Client: The target is DNA primase from Legionellales, possibly a single domain of it, and the binder is a nanobody.

Target sequence: MRNKMNRFKKKFNRDSLPNPGQYFREQGLKLTGGGEWKSALCPFHADTNPSLRLRLDSGGFRCMSCGVHGGDVLAFHMQLYKIDFITAAKQLGAWEDRP

Starting nanobody: QVQLQESGGGLVQAGGSLRLSCAASGGNTIPPGMAWFRQAPGKAREFAAGIRAAGSITDYEDSVKGRFTISRDNAKNTMYLQMNSLKPEDTAVYYCAANARIRYEVRADPDEMDYWGKGTQVTVSS

Modelled complex:
Amino acid sequence: MRNKMNRFKKKFNRDSLPNPGQYFREQGLKLTGGGEWKSALCPFHADTNPSLRLRLDSGGFRCMSCGVHGGDVLAFHMQLYKIDFITAAKQLGAWEDRP
Amino acid sequence: QVQLQESGGGLVQAGGSLRLSCAASGGNTIPPGMAWFRQAPGKAREFAAGIRAAGSITDYEDSVKGRFTISRDNAKNTMYLQMNSLKPEDTAVYYCAANARIRYEVRADPDEMDYWGKGTQVTVSS
């Protein structure tokens, strides 16, 4: 008797996430600063000073005012829009069907 | 190239309620800023309610505060306007509007919005 796995499980591919700098600029963030951590006005709270810190290599982020943080653009997208992992991965083009 | 489609308008008696929906399609990502505007007969289109991407930051035109609630379901790419305690002066065409990029200001003038729906009529009879 064949054991049929119901495994058309979609696969997250981190390498298919958009480039962090392009992603943040496409969202409309205005990035300032010359170091490894860029600054922007935080979109997660009513921010009047650039309190959001961003890394363009990883997409990591942290707001020094409201405390929101994450390690990549997927975490940013999930938290900004309050959507789950699979939905965010699909919207960012990082969710693959197995061949 | 975002397309916006309103629904839920109609005729209602004063004191009644309606819920408007705005479905967004055609873009690669969710519109970050969304808003409802309204245009009463013989008047300019004016801001009614706005909402940022996360849905927790909202603002309202003063005459609708406490009666209207804007919300969004980003998994369904849909925005809502719950309109309670409706008055005859709420009679207007209600328009869904959206921006392609993050806006930090929730309140907006019509010329600051990138995309518009075709509108839905709300008529409140006395």

Where is the site?

Consultant: It combines target helices carrying Gln27, Leu80, Tyr81 and Gln91 with loops carrying Leu29, Leu41 to Ala46, and Lys82. Nothing here is measured in a lab: the structures are computed, and each effect reflects how a model rates the interface. Numbering runs sequentially along each chain, without an antibody scheme.

Client: The starting design is the current lead. What happens in the first trial, with A53G and I57L in CDR2?

Consultant: The predicted effect is strongly negative. Binder Ala53 rests against target Leu80 and Tyr81, while Ile57 only grazes target Phe44 and His45. The variant cannot be placed reliably, so its contacts are unknown. Removing a methyl group from a hydrophobic patch may be costly, but this trial does not separate the substitutions.

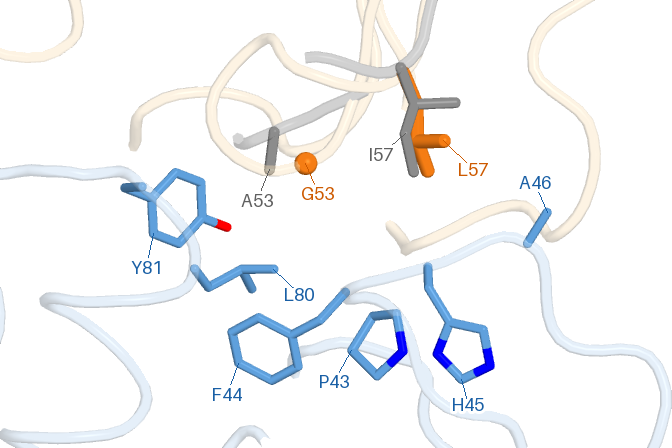
A53G and I57L overlaid on the earlier pose, with old side chains gray, new ones orange, and target residues including Phe44, His45, Leu80 and Tyr81 blue. Dashes in these pictures mark polar contacts in a single prediction; the text goes by what most predictions agree on, which may be fewer bonds.

Client: What about I30R in CDR1?

Consultant: Predicted affinity is far lower. Binder Ile30 lies against target Tyr81 and Gln91, and its backbone hydrogen-bonds to that tyrosine. With arginine, no dependable pose emerges. A long, charged side chain probably suits this partly aromatic surface poorly.

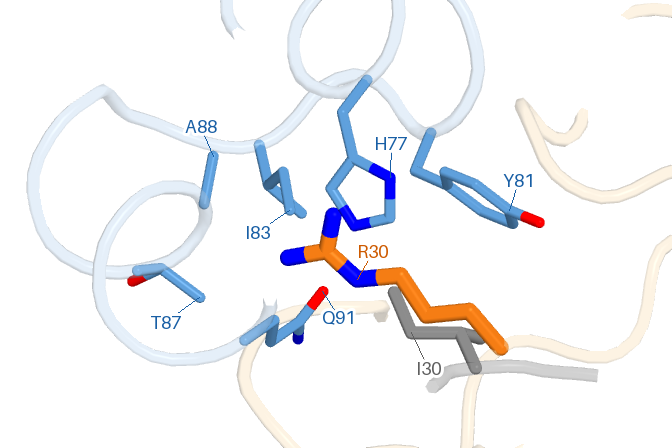
I30R overlaid on the earlier pose, near target Tyr81, Ile83 and Gln91.

Client: And Y104L in CDR3?

Consultant: It is a poorer predicted binder. Binder Tyr104 covers target Leu41 and Pro43 and hydrogen-bonds to the Leu41 backbone. Leucine is hydrophobic but lacks the ring and hydroxyl, a plausible cause, although the variant's placement is uncertain.

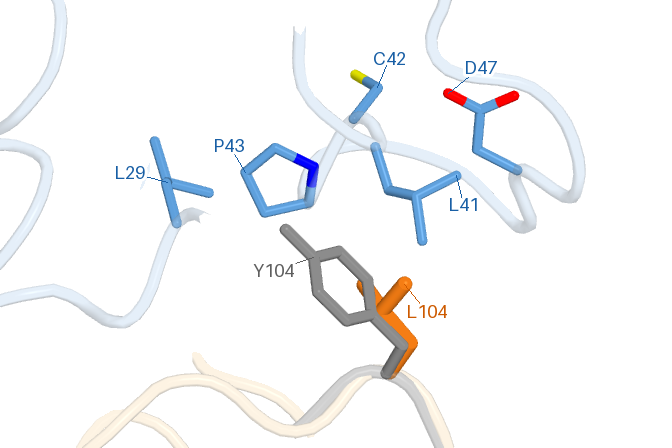
Y104L beside target Leu41, Cys42 and Pro43.

Client: How does A54G in CDR2 fare?

Consultant: It scores above the current lead and replaces it. Binder Gly54 keeps the main-chain hydrogen bond with target Leu80 and gives up alanine's contact with target Lys82, which now hydrogen-bonds to binder Ser56. Losing the methyl may give the loop or the lysine room to settle.

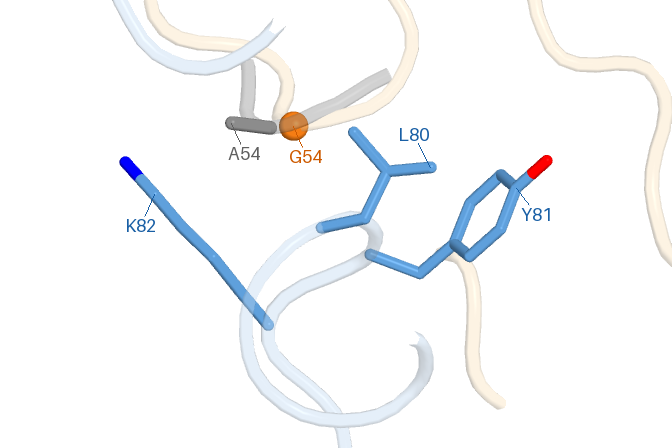
A54G with target Leu80, Tyr81 and Lys82.

Client: With Gly54 carried forward, what does I102V in CDR3 do?

Consultant: It is predicted to diminish binding sharply. Binder Ile102 nestles among target Gln27, Leu29 and Pro43, with a main-chain hydrogen bond to Gln27. Valine keeps everything except the Leu29 contact. It is only one carbon smaller, which suggests that reaching that leucine matters greatly.

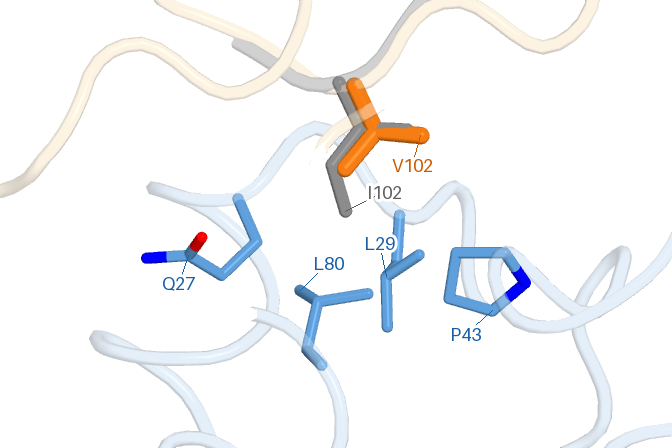
I102V among target Gln27, Leu29 and Pro43.

Client: Next comes N28L in CDR1 with G54S in CDR2.

Consultant: Predicted affinity is essentially unchanged, so neither is kept. Binder position 28 only brushes target Gln91 either way. Ser54 retains the backbone bond to target Leu80 and adds contact with target Lys82, so a small side chain seems tolerable here, at least in this pairing.

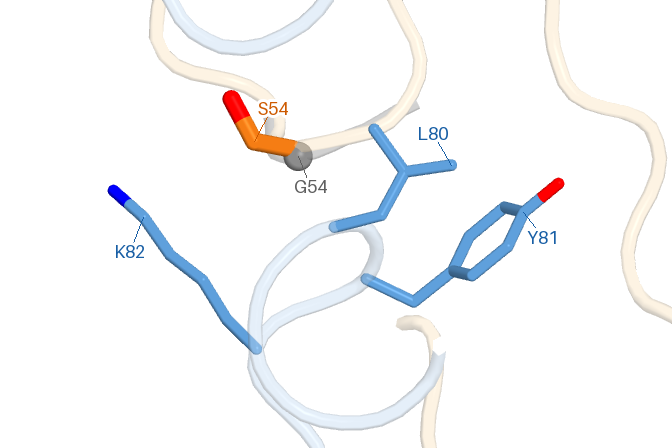
G54S next to target Leu80 and Lys82.

Client: What does Y104T in CDR3 give?

Consultant: It scores below the current lead. Threonine still touches target Leu41 but loses the hydrogen bond to its backbone and the contact with target Pro43. A hydroxyl alone seems insufficient without the reach and flat surface of tyrosine's ring.

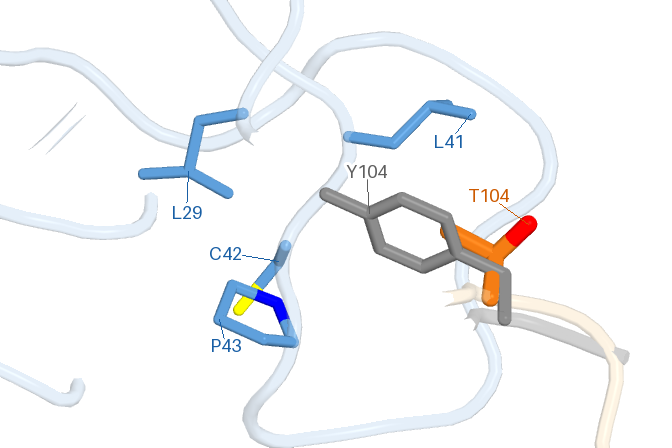
Y104T facing target Leu41 and Pro43.

Client: And T29H in CDR1 together with I102T in CDR3?

Consultant: The predicted effect is negative. Binder Thr29 only skims the target, whereas His29 meets target Tyr23 and hydrogen-bonds to Glu26. Binder Thr102 adds a hydrogen bond to the target's Gln27 backbone but loses isoleucine's packing against Gln27, Leu29 and Pro43. Binder Arg101 also slips off Gln27. The new polar contacts apparently fail to repay the lost packing, though neither substitution is isolated.

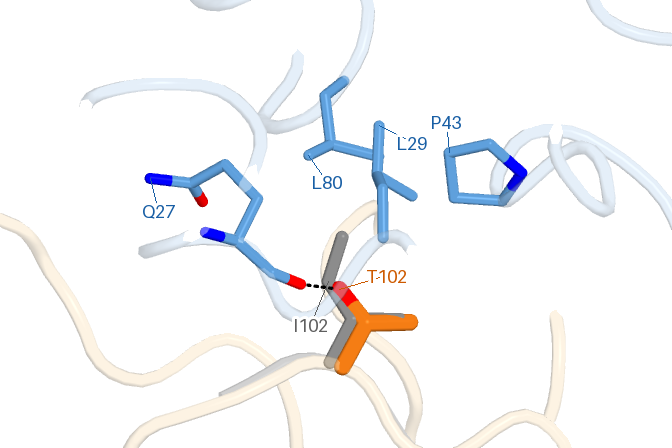
I102T with target Gln27, Leu29 and Pro43.

Client: What about R52L in CDR2 plus I102Q in CDR3?

Consultant: That is a much poorer predicted binder, with no trustworthy pose. Leucine cannot reproduce the hydrogen bond from binder Arg52's side chain to the target's Pro43 backbone, and glutamine brings a polar amide to Ile102's largely hydrophobic site. Either or both could be responsible.

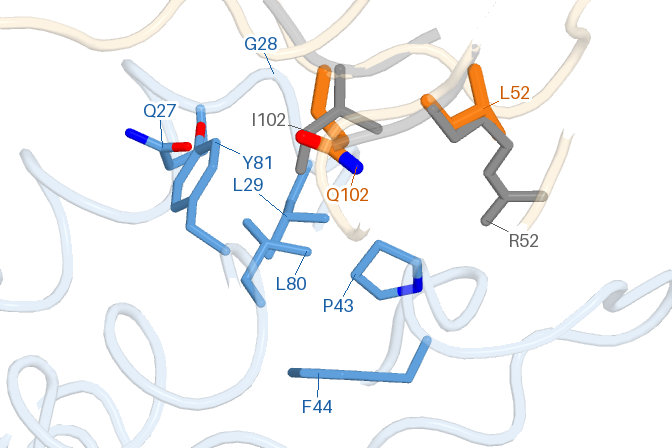
R52L and I102Q overlaid on the earlier pose, near target Gln27, Leu29 and Pro43.

Client: How does S56D in CDR2 turn out?

Consultant: It is predicted to boost binding and joins Gly54 in the current lead. Binder Ser56's hydrogen bond to target Lys82 becomes a salt bridge. Aspartate is still short, and its negative charge probably strengthens a pairing that is already well positioned.

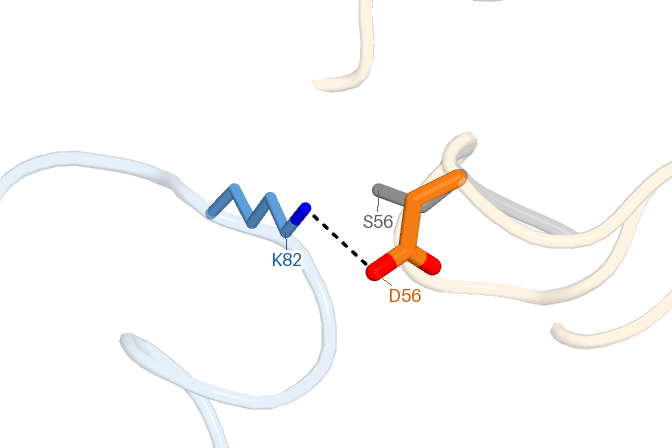
S56D beside target Lys82.

Client: And N28S in CDR1?

Consultant: The predicted effect is neutral, and the current lead stays. Asparagine and serine both make only glancing contact with target Gln91, so there seems little to gain or lose.

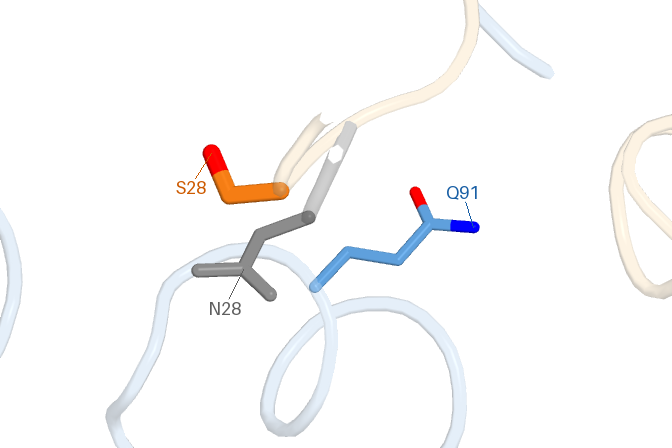
N28S near target Gln91.

Client: What does P32F in CDR1 do?

Consultant: It scores level with the current lead and is not kept. Binder Pro32 lightly touches target Gln27 and Tyr81, while phenylalanine presses against target Pro43 and Leu80. The contacts do not explain why this extra hydrophobic packing brings no benefit.

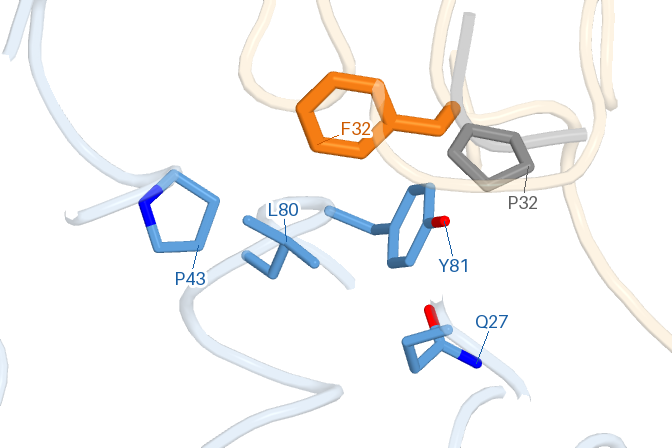
P32F among target Gln27, Pro43, Leu80 and Tyr81.

Client: What if N28S comes with G33Y, also in CDR1?

Consultant: Predicted affinity is higher, and both enter the current lead. Binder Ser28 still just grazes target Gln91, and Tyr33, like the glycine, has no consistent target contact. Neighbouring Pro32, however, now settles against target Tyr81. Since N28S alone is neutral, the gain appears to need Tyr33, which may shape the loop by replacing a flexible glycine.

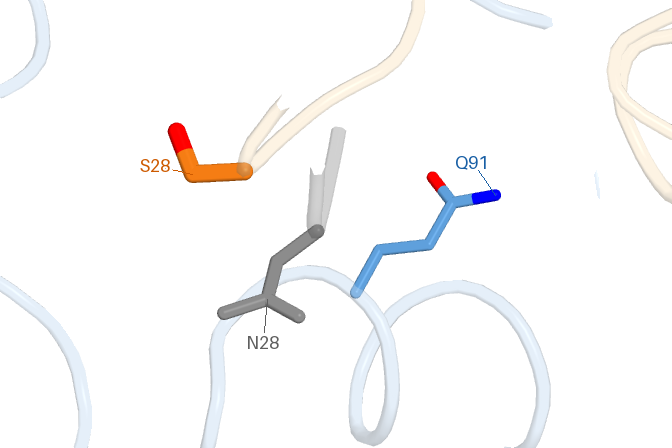
N28S, one of this trial's substitutions, with target Gln91.

Client: Next are R101N and I102S, both in CDR3.

Consultant: Together they score far below the current lead. There, binder Arg101 hydrogen-bonds to the target's Arg25 backbone and lies along Gln27 and Gly28; asparagine keeps only Gly28. Binder Ser102 hydrogen-bonds to the Gln27 backbone but loses isoleucine's main-chain bond and all its packing. Binder Tyr104 trades its bond to target Leu41 for contacts with Asp47 and Thr48, and binder Thr29 and Pro32 lose their packing. The disturbance seems to spread across the interface.

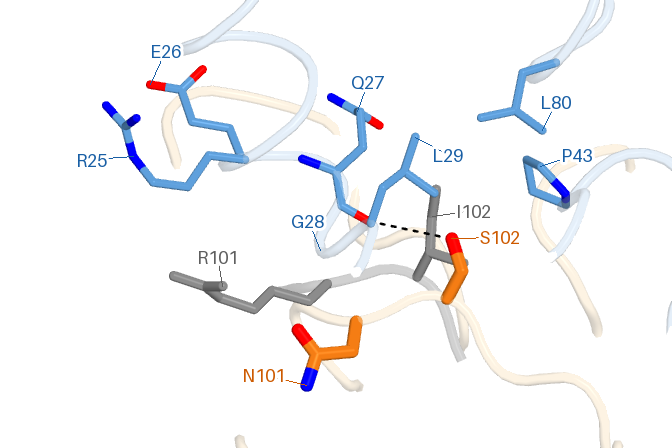
R101N and I102S with target Arg25, Gln27, Gly28, Leu29 and Pro43.

Client: And P32L in CDR1 with R101F in CDR3?

Consultant: The pair is predicted to diminish binding greatly. Binder Leu32 adds target Gln27 and Leu80 to its Tyr81 contact, but Phe101 loses the bond to target Arg25 and hardly reaches Gln27 or Gly28. Binder Thr29, Ile102 and Tyr104 lose packing against target His77, Gln27 and Pro43, respectively. One or both new side chains may push the loops out of position.

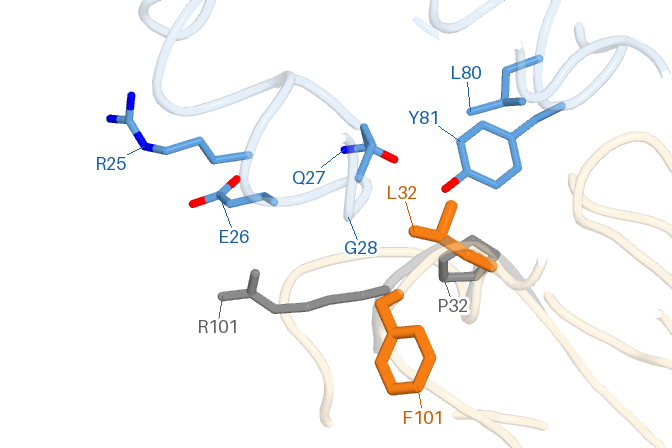
P32L and R101F near target Arg25, Gln27, Leu80 and Tyr81.

Client: How about T29S in CDR1 with R101I in CDR3?

Consultant: Predicted affinity holds about steady, and neither is adopted. Binder Ser29 lets go of target His77, and Pro32 of target Tyr81. Ile101 loses the bond to target Arg25 but still lies along Gln27 and Gly28. That packing may matter more than arginine's charge, since asparagine and phenylalanine both give up some of it, albeit alongside other substitutions.

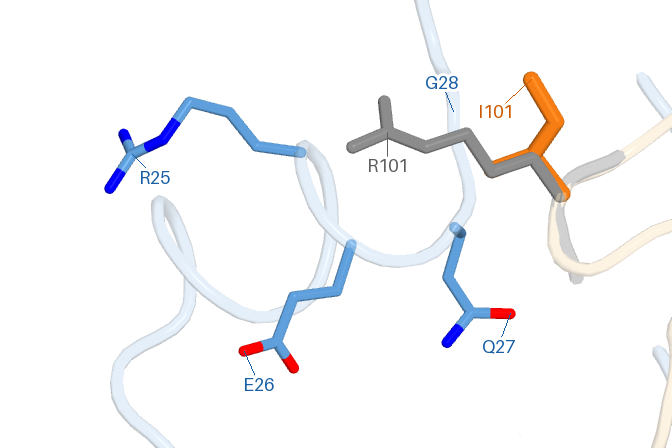
R101I alongside target Arg25, Gln27 and Gly28.

Client: What does G54D in CDR2 do?

Consultant: It makes a poorer predicted binder. Aspartate keeps the backbone bond to target Leu80 and touches target Lys82 without forming a salt bridge. Alanine and serine touch that lysine too, so contact alone does not explain the result. An unpaired charge close to binder Asp56 may be unfavorable.

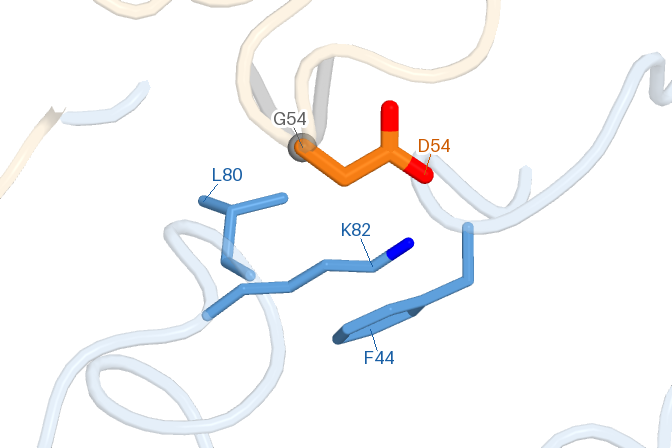
G54D with target Phe44, Leu80 and Lys82.

Client: And D56F with I57L, both in CDR2?

Consultant: The predicted effect is large and negative. Binder Phe56 exchanges the salt bridge for packing against target Phe44, Leu80 and Lys82, while binder position 57 moves from target His45 to Ala46. Binder Gly54 gains a backbone hydrogen bond to target Lys82, but Thr29 and Pro32 in CDR1 lose their packing. The missing charge pair is a likely cause, though this trial alone cannot show that.

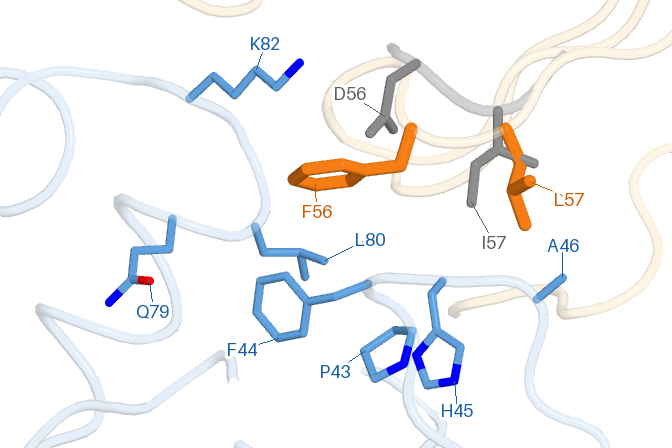
D56F and I57L among target Phe44, His45, Ala46, Leu80 and Lys82.

Client: What about I57L by itself?

Consultant: It scores about even with the current lead and is not retained. Leucine rests on target His45 as isoleucine does, though binder Thr29 loses target His77. This points to D56F in the previous trial and, more tentatively because the background differs, to A53G in the first.

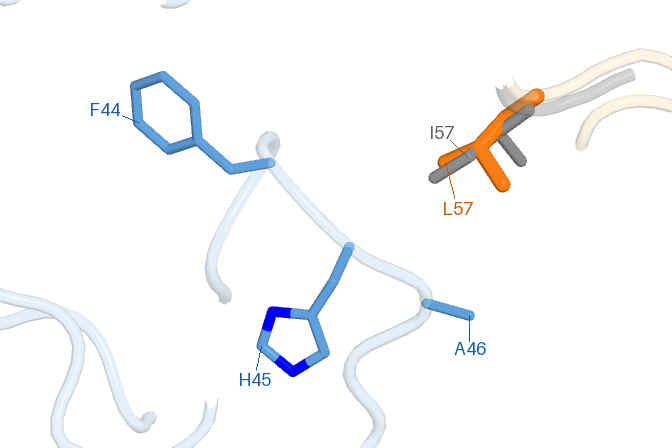
I57L beside target Phe44, His45 and Ala46.

Client: Which design is best overall?

Consultant: The one carrying N28S, G33Y, A54G and S56D. It is a far better predicted binder than the start, and its interface is modelled with confidence.

Final nanobody: QVQLQESGGGLVQAGGSLRLSCAASGGSTIPPYMAWFRQAPGKAREFAAGIRAGGDITDYEDSVKGRFTISRDNAKNTMYLQMNSLKPEDTAVYYCAANARIRYEVRADPDEMDYWGKGTQVTVSS

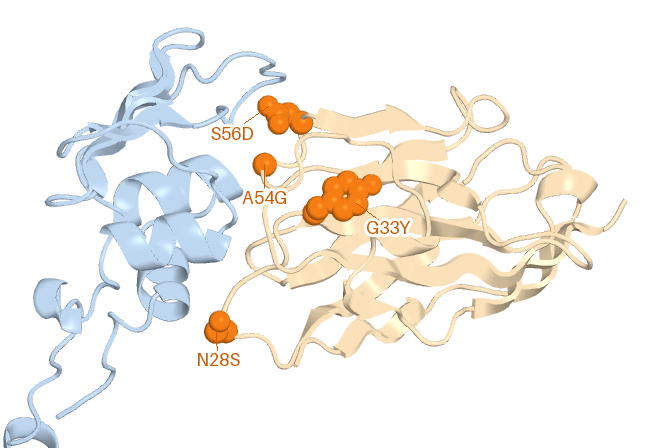
The final complex, with the target pale blue, the binder pale orange and the side chains that differ from the start as orange spheres.

Client: So what does this target want from a binder?

Consultant: In CDR3, the predictions favor isoleucine at 102, hydrophobic and long enough to reach target Leu29, and tyrosine at 104, spanning target Leu41 and Pro43. Position 101 seems to need a side chain that lies along target Gln27 and Gly28, as arginine and isoleucine do.

Around target Leu80 and Tyr81, they favor binder Ile30 and probably Ala53 for packing, glycine or perhaps serine at 54, and aspartate at 56 to pair with target Lys82. Binder Tyr33 appears to help indirectly. Binder Arg52 and framework Asn74 hydrogen-bond to the target backbone, although neither is tested alone, while positions 28 and 57 tolerate some change.

They argue against shorter or polar residues at binder position 102, losing the ring at 104, arginine at 30, aspartate at 54, and trading the salt bridge for hydrophobic bulk. Extra contacts alone do not raise predicted affinity, especially when established ones are lost.